# Nanobody mutations against a Bacillota toxin-antitoxin system toxin component

Target, the toxin component of a Bacillota toxin-antitoxin system: MLTDLFLAQLKQWAAEDPEITALLVVGSYARGTNKADSDLDLVILTSRKADMVKGPSFVARFGDVERQQTEEYGACTSVRAWYRDGREIEFGLVEPSWASVPLDSGTHRVLSDGYLVLADKEGLFTDLKL

Starting nanobody (VHH), numbered sequentially like the target: QVQLQESGGGLVQPGGSLRLSCAASGSTFSDYFIGWYRQDPGKGRELVALITRSGSTEYAGSVKGRFTISRDNAKNTVYLEMSSLKPEDTAVYYCNAERYKFGAIIESFWGQGTQVTVSS

Folding the sequences together gives this model.
Amino acid sequence: MLTDLFLAQLKQWAAEDPEITALLVVGSYARGTNKADSDLDLVILTSRKADMVKGPSFVARFGDVERQQTEEYGACTSVRAWYRDGREIEFGLVEPSWASVPLDSGTHRVLSDGYLVLADKEGLFTDLKL
Amino acid sequence: QVQLQESGGGLVQPGGSLRLSCAASGSTFSDYFIGWYRQDPGKGRELVALITRSGSTEYAGSVKGRFTISRDNAKNTVYLEMSSLKPEDTAVYYCNAERYKFGAIIESFWGQGTQVTVSS
Repeated sequence: MLTDLFLAQLKQWAAEDPEITALLVVGSYARGTNKADSDLDLVILTSRKADMVKGPSFVARFGDVERQQTEEYGACTSVRAWYRDGREIEFGLVEPSWASVPLDSGTHRVLSDGYLVLADKEGLFTDLKL
Repeated sequence: QVQLQESGGGLVQPGGSLRLSCAASGSTFSDYFIGWYRQDPGKGRELVALITRSGSTEYAGSVKGRFTISRDNAKNTVYLEMSSLKPEDTAVYYCNAERYKFGAIIESFWGQGTQVTVSS
């Protein structure tokens, strides 16, 4: 799932949108334990979380969407997309304060479980101690 | 449908050591964060140690340097190695399996507990 082309698309999306503060890969893809049927879990730190949840057209950037669903996970709102090519991607939308130190236990556990930084415009993850 | 069974508790002298085991059945153990909690009589459960799916660990300040959590996903088992035990470590110890999504707990399962007694 994380091809060089797709990584470039994700990084370009983050670079183009001034309201995206950071973009992370989390979950099995970040740990390197992903399987062929694993979904991709992303965390998007954004000042426009509510707008992106309400109008989640951004998912169409990455392919033909067959189905999508919004789910709540505490501070994170996930927009899950199933693409016609068989990919399943969860776009976890959070406010930038999600990464404010001291980290709450939920954020700390997500990051300690494994993450990759695709974009970090404010250096939130550069010196982060877990 | 995860079932957890703790073992390895018992009576030990101060300064002694014990190894607790938590064996899981019914589901893939590798998908869970595993925690050891303990409960003093008349108090709520407190986190002692936690291990993530990637193997990162978290410890209560009172046990750092004395307790070590580890996991063996091939055996569906988590261990708590306890050393330099003190009377204040006396408690029922519970194993907990939690599934996380984006930092939220979406499933949580508990074992029945094992008694650890450190007598002075």

Every structure and binding outcome described here was computed rather than measured.

## S56T

Binder Ser56, in CDR2, lay against target Ser112 and hydrogen-bonded to its backbone. The S56T mutant's predicted binding underperformed the baseline, the starting nanobody. Threonine kept both interactions, so the contacts did not explain the decline.

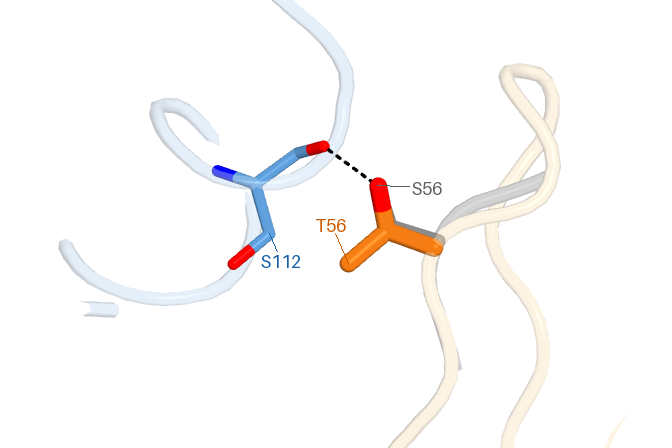
S56T beside target Ser112, with the old side chain in gray, the new one in orange and target residues in blue. The close-ups each come from a single predicted structure, whose polar contacts are dashed; some don't hold up in repeat predictions, and the text doesn't count them.

## D31S and T52S

Binder Asp31, in CDR1, had no lasting target contact, while Thr52, in CDR2, rested on target Asp113. With these mutations, recognition of the target was predicted to deteriorate sharply. Ser31 remained unengaged, Ser52 shifted to target Ser112, and binder Ser54 lost its backbone hydrogen bonds with Asp113. Removing threonine's methyl group may have loosened CDR2, although D31S could also have contributed.

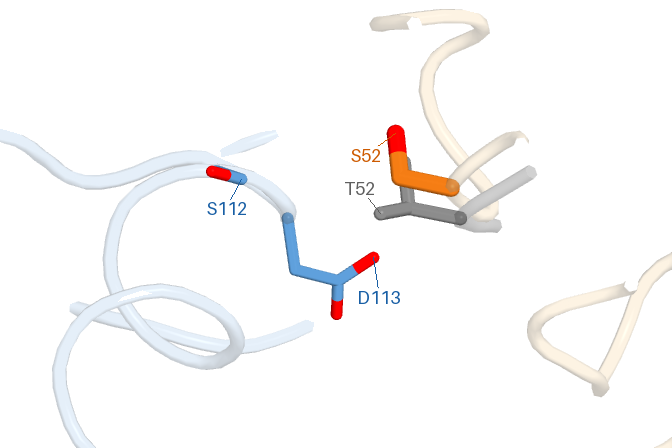
T52S with target Ser112 and Asp113.

## E58D and G103L

Binder Glu58, in CDR2, formed a salt bridge with target Arg109, and Gly103, in CDR3, grazed target Gly106 and Val110. With E58D and G103L in place, predicted binding was much weaker than for the baseline. The shorter Asp58 lost the bridge, and binder Glu98 paired with Arg109 instead. Leu103 reached target Ala75, Cys76 and Trp98, but binder Tyr100 no longer packed against Arg109, suggesting that the added bulk displaced CDR3.

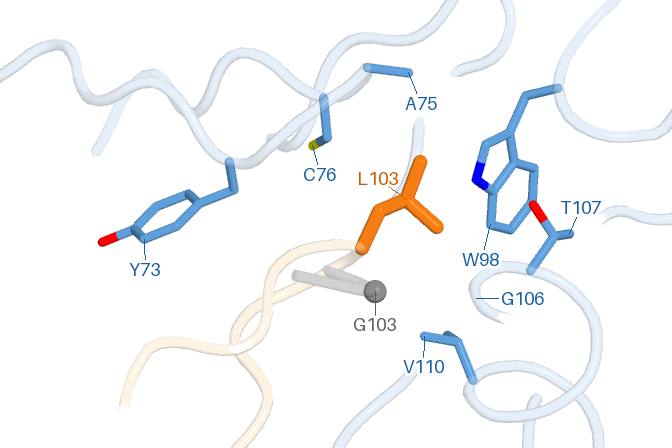
G103L among target Ala75, Cys76, Trp98, Gly106 and Val110.

## F33W and S54P

Binder Phe33, in CDR1, covered target Arg109 and Asp113. Ser54, in CDR2, touched target Arg31 and Asp113 and hydrogen-bonded with Ser112 and Asp113. The double mutant's computed binding fell below the baseline. Trp33 added contact with Ser112 and a hydrogen bond to Asp113, but Pro54 made no hydrogen bonds, and binder Arg53 lost its backbone bond to Asp113. Proline lacks both a hydroxyl and a backbone NH, which may have outweighed any gain from tryptophan.

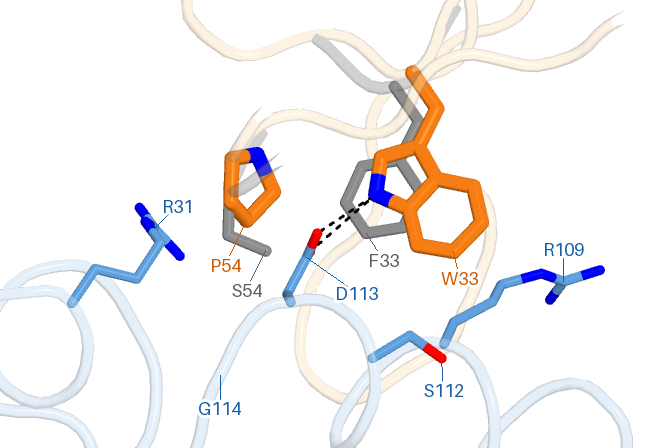
S54P and F33W with target Arg31, Arg109, Ser112 and Asp113.

## L50W and Y100I

Binder Leu50, in CDR2, and Tyr100, in CDR3, both contacted target Arg109, the tyrosine also through a hydrogen bond. With these mutations, recognition was predicted to improve, and the mutant became the baseline. Trp50 spread across target His108, Arg109 and Ser112, while Ile100 stayed against Arg109. Binder Glu98 replaced Glu58 as that arginine's salt-bridge partner, and the backbone of binder Phe102 gained a hydrogen bond to target Trp98. Broader nonpolar coverage of the helix plausibly helped, though neither mutation was tested alone.

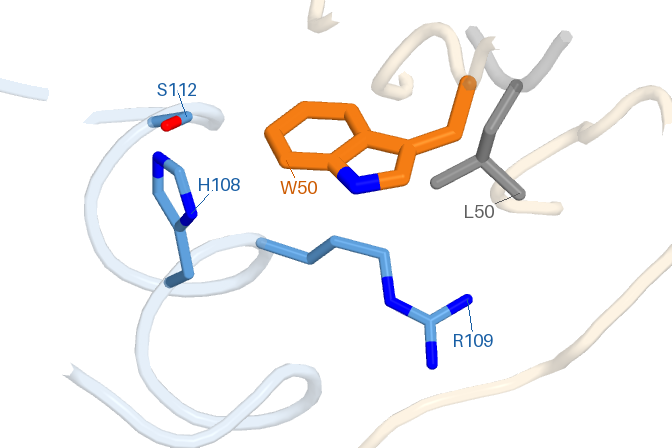
L50W with target His108, Arg109 and Ser112.

## T52V

In the new baseline, binder Thr52 sat against target Ser112 and Asp113. With T52V in place, predicted binding was stronger, and the mutation was carried forward. Valine kept those contacts and added target Arg109. It has threonine's branched shape with a methyl in place of the hydroxyl, which probably suited the aliphatic stem of the arginine.

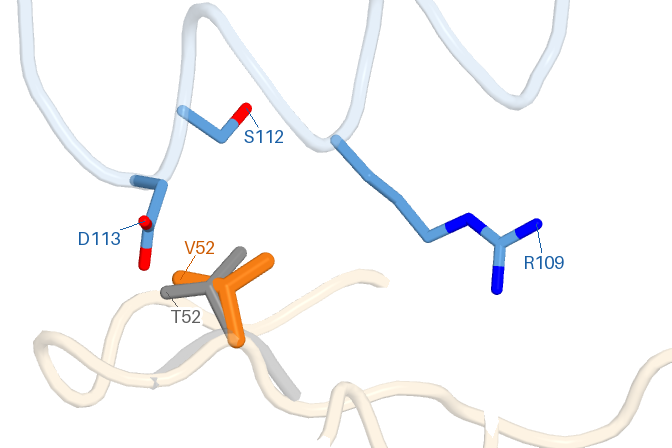
T52V with target Arg109, Ser112 and Asp113.

## S56Q and I100F

Binder Ser56 still hydrogen-bonded to the backbone of target Ser112, and Ile100 lay on target Arg109. This mutant's modelled binding greatly underperformed the baseline. Gln56 lost the hydrogen bond, while Phe100 remained on Arg109. Binder Val52 left Arg109 and Ser54 lost its bonds to target Asp113, so either larger side chain may have unseated CDR2.

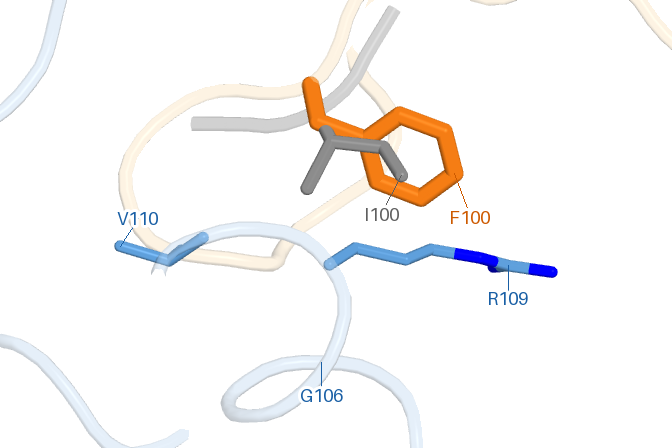
I100F with target Gly106, Arg109 and Val110.

## R53K and S54N

Binder Arg53, in CDR2, formed a salt bridge with target Asp113 despite lying near the like-charged target Arg31. Ser54 touched both and shared backbone hydrogen bonds with Asp113. These mutations were expected to worsen recognition. Asn54 kept the bonds and added one to target Ser112, but Lys53 lost the salt bridge while staying near Arg31. Lysine may thus have kept the repulsion without the compensating attraction.

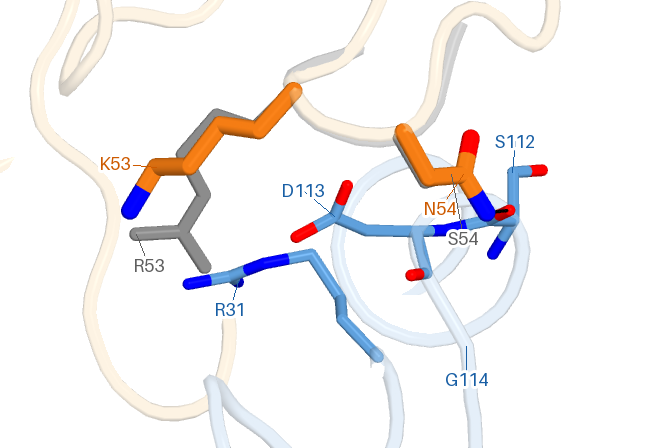
S54N and R53K with target Arg31, Ser112 and Asp113.

## K101R and G103Y

Binder Lys101, in CDR3, paired with target Glu90 and touched Tyr73, close to target Arg80. Gly103 only skirted target Asp104, Gly106, Thr107 and Val110. With K101R and G103Y in place, computed binding was far weaker than for the baseline. Arg101 added a salt bridge to target Asp41, and Tyr103 made new contacts, including a hydrogen bond to the backbone of target Ala75. Binder Phe102 lost contact with Asp41, however, hinting that the loop was distorted.

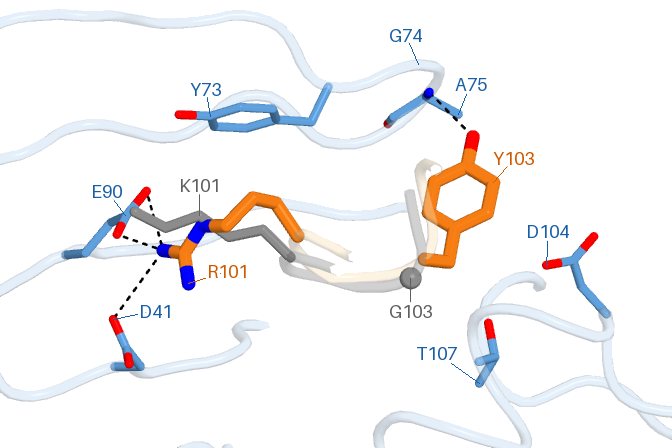
G103Y and K101R with target Asp41, Tyr73, Ala75, Glu90 and Thr107.

## S54Y and F102R

Binder Ser54 hydrogen-bonded with target Asp113. Phe102, in CDR3, rested on a strand surface formed by target Asp41, Val43, Tyr73, Cys76, Glu90 and Gly92. The mutant's predicted binding fell far short of the baseline. Tyr54 touched only target Arg31. Arg102 formed salt bridges with Asp41 and Glu90 but gave up Val43 and Gly92. The new charge pairs apparently could not offset the lost nonpolar packing and CDR2 hydrogen bonds.

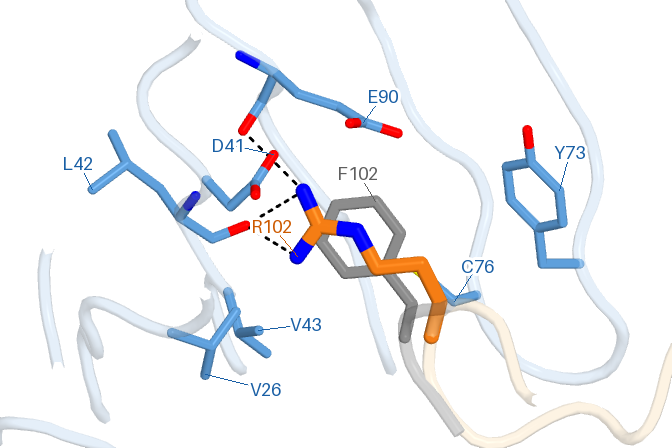
F102R with target Asp41, Val43, Tyr73, Cys76 and Glu90.

## S56N

Binder Ser56 contacted only target Ser112, hydrogen-bonding to its backbone. With the mutation to asparagine, recognition was predicted to remain essentially unaltered, and the baseline was retained. Asn56 reproduced both interactions, its short amide probably standing in for the hydroxyl.

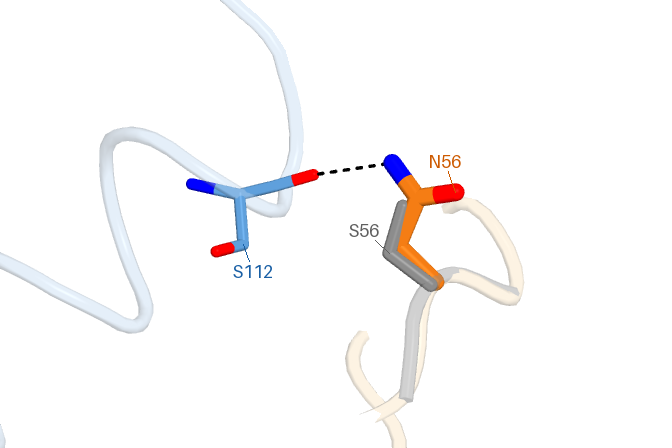
S56N beside target Ser112.

## S54Q

Binder Ser54 lay against target Arg31 and Asp113, bonding to the latter's backbone. With S54Q in place, modelled binding was weaker than for the baseline. Gln54 kept the hydrogen bond from its own backbone to Asp113 but bonded to the backbone of target Ser112 rather than that of Asp113. Binder Arg53 also lost its packing against Arg31. The longer side chain probably fitted this tight turn less well.

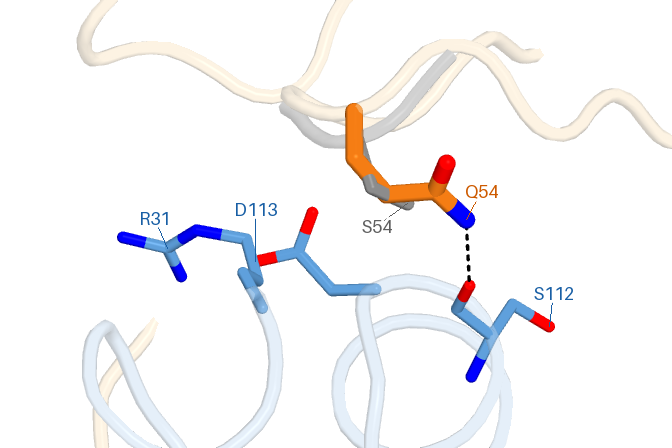
S54Q with target Arg31, Ser112 and Asp113.

## R53W and G103Y

Binder Arg53 held target Asp113 through a salt bridge and a backbone hydrogen bond, while Gly103 made only glancing contacts around target Gly106. The mutant's computed binding underperformed the baseline by a wide margin. Trp53 left Asp113 and lay against target Arg31 and Thr33. Tyr103 hydrogen-bonded to target Asp104 and Thr107, but binder Trp50 and Val52 each lost part of their hold on the helix. The missing charge pair, crowding at position 103, or both may have been responsible.

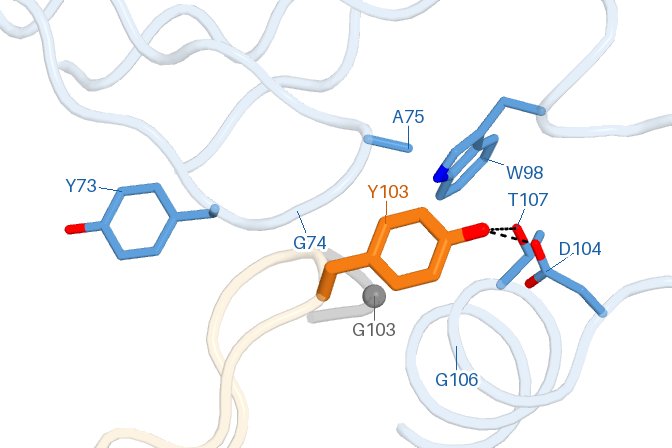
G103Y with target Gly74, Ala75, Trp98, Asp104, Gly106 and Thr107.

## V52T and I100Y

Binder Val52 touched target Arg109, Ser112 and Asp113, and Ile100 touched Arg109. Restoring the starting residues at both positions was predicted to impair recognition severely. Thr52 gained a hydrogen bond to Asp113 and Tyr100 one to Arg109, but position 52 no longer packed against the arginine. Together with the single T52V mutant, this suggested that nonpolar fit mattered more here than added hydrogen bonds.

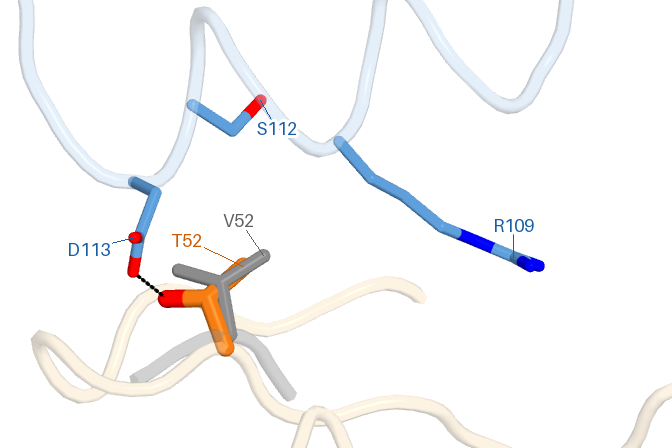
V52T with target Arg109, Ser112 and Asp113.

## F33L and S54D

Binder Phe33 spanned target Arg109 and Asp113, and Ser54 hydrogen-bonded with Asp113. With F33L and S54D in place, predicted binding was much weaker than for the baseline. Leu33 reached only Arg109, Asp54 merely brushed target Ser112, and binder Arg53 lost its packing and backbone bond to Asp113. Repulsion between the two aspartates was a likely cause, possibly compounded by the loss of the aromatic ring.

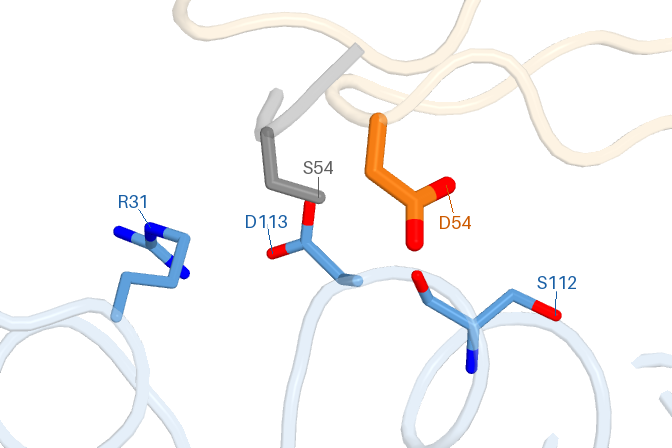
S54D with target Arg31, Ser112 and Asp113.

## I34L and E98D

Binder Ile34, in CDR1, had no persistent target contact, and Glu98, in CDR3, formed a salt bridge with target Arg109. The mutant's predicted binding outperformed the baseline, and both mutations were carried forward. Leu34 stayed out of the interface and Asp98 kept the bridge, so the contacts did not account for the gain. A less flexible acid or better internal packing might have contributed.

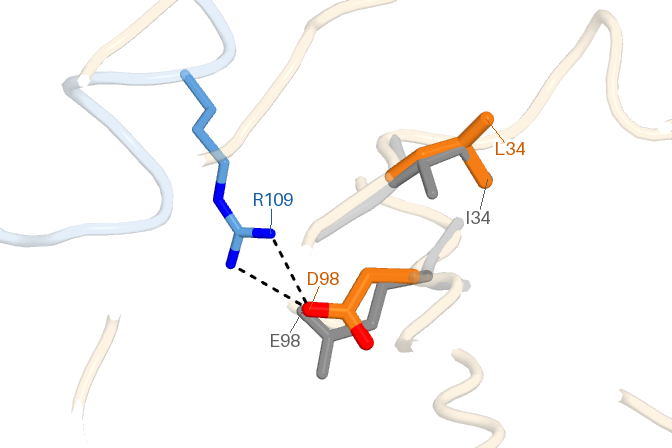
E98D and I34L with target Arg109.

## W50E and F102W

Binder Trp50 covered target His108, Arg109 and Ser112, while Phe102 occupied the strand surface around target Val43 and Cys76. With these mutations, recognition was expected to deteriorate greatly. Trp102 extended to target Val26, Leu42 and Ser78 and hydrogen-bonded to Glu90. Glu50, however, made no stable contact despite the nearby arginine, and binder Val52 lost Arg109 and Ser112. The loss of packing on the helix probably dominated, leaving the value of Trp102 unresolved.

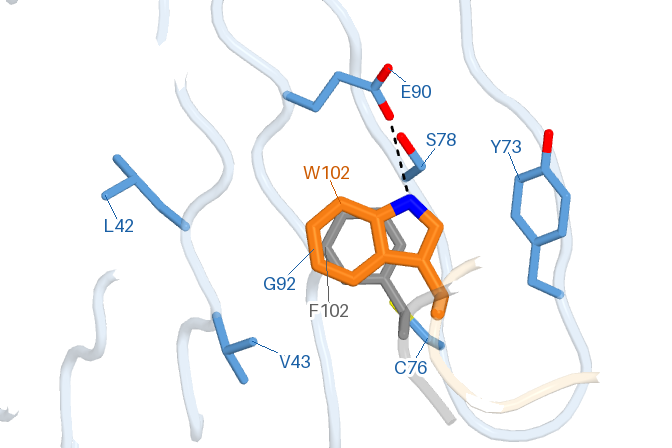
F102W with target Leu42, Val43, Tyr73, Cys76, Ser78, Glu90 and Gly92.

## F102I and A104W

Binder Phe102 lay across the target strands, and nearby Ala104 touched target Tyr73. With F102I and A104W in place, computed binding was weaker than for the baseline. Ile102 kept its backbone bond to target Trp98 but packed against only Val43 and Cys76. Trp104 spread from target Tyr73 to Cys76 and onto Val94 and Trp98, which apparently did not replace the phenyl ring's fit.

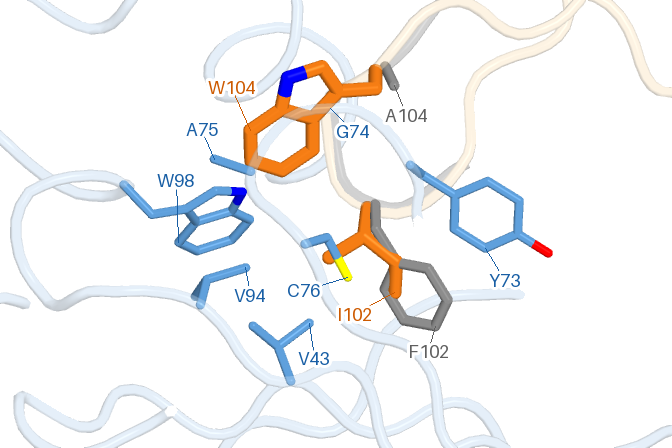
F102I and A104W with target Val43, Tyr73, Cys76, Val94 and Trp98.

## Final design and target preferences

The best design carried I34L, L50W, T52V, E98D and Y100I. Its interface was modelled with confidence, and its predicted binding was far better than that of the starting nanobody.

Final sequence: QVQLQESGGGLVQPGGSLRLSCAASGSTFSDYFLGWYRQDPGKGRELVAWIVRSGSTEYAGSVKGRFTISRDNAKNTVYLEMSSLKPEDTAVYYCNADRIKFGAIIESFWGQGTQVTVSS

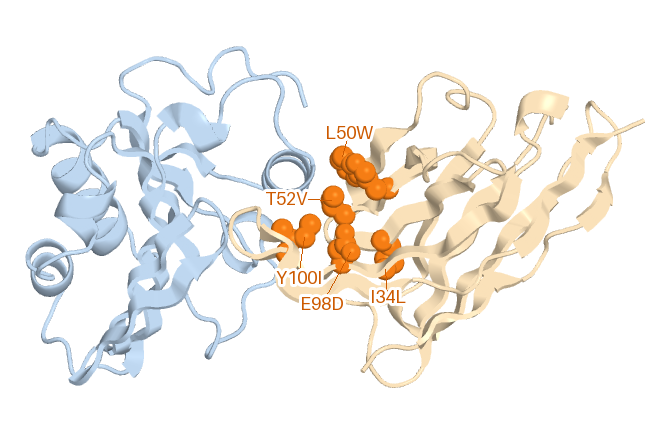
The final complex, with the target in pale blue, the binder in pale orange and side chains that differ from the start as orange spheres.

The predictions favored a binder that engaged two target surfaces. On the helix, target Arg109 was best surrounded by nonpolar side chains (binder Phe33, Trp50, Val52 and Ile100) and paired with an acid, Asp98. Target Ser112 and Asp113 called for polar partners: arginine at binder position 53, serine at 54, and serine or asparagine at 56. On the strands, the favored arrangement placed aromatic binder Phe102 against target Val43, Cys76 and Gly92, paired Lys101 with target Glu90, and set Ala104 and Ile106 against target Tyr73.

The predictions disfavored every replacement tried for binder Ser54, as well as mutants that lost the Arg53 salt bridge, enlarged Gly103, or put a charge at position 50 or 102. Most of this evidence came from double mutants, so individual contributions remained uncertain. Extra hydrogen bonds and salt bridges repeatedly failed to improve predicted binding when existing packing was lost.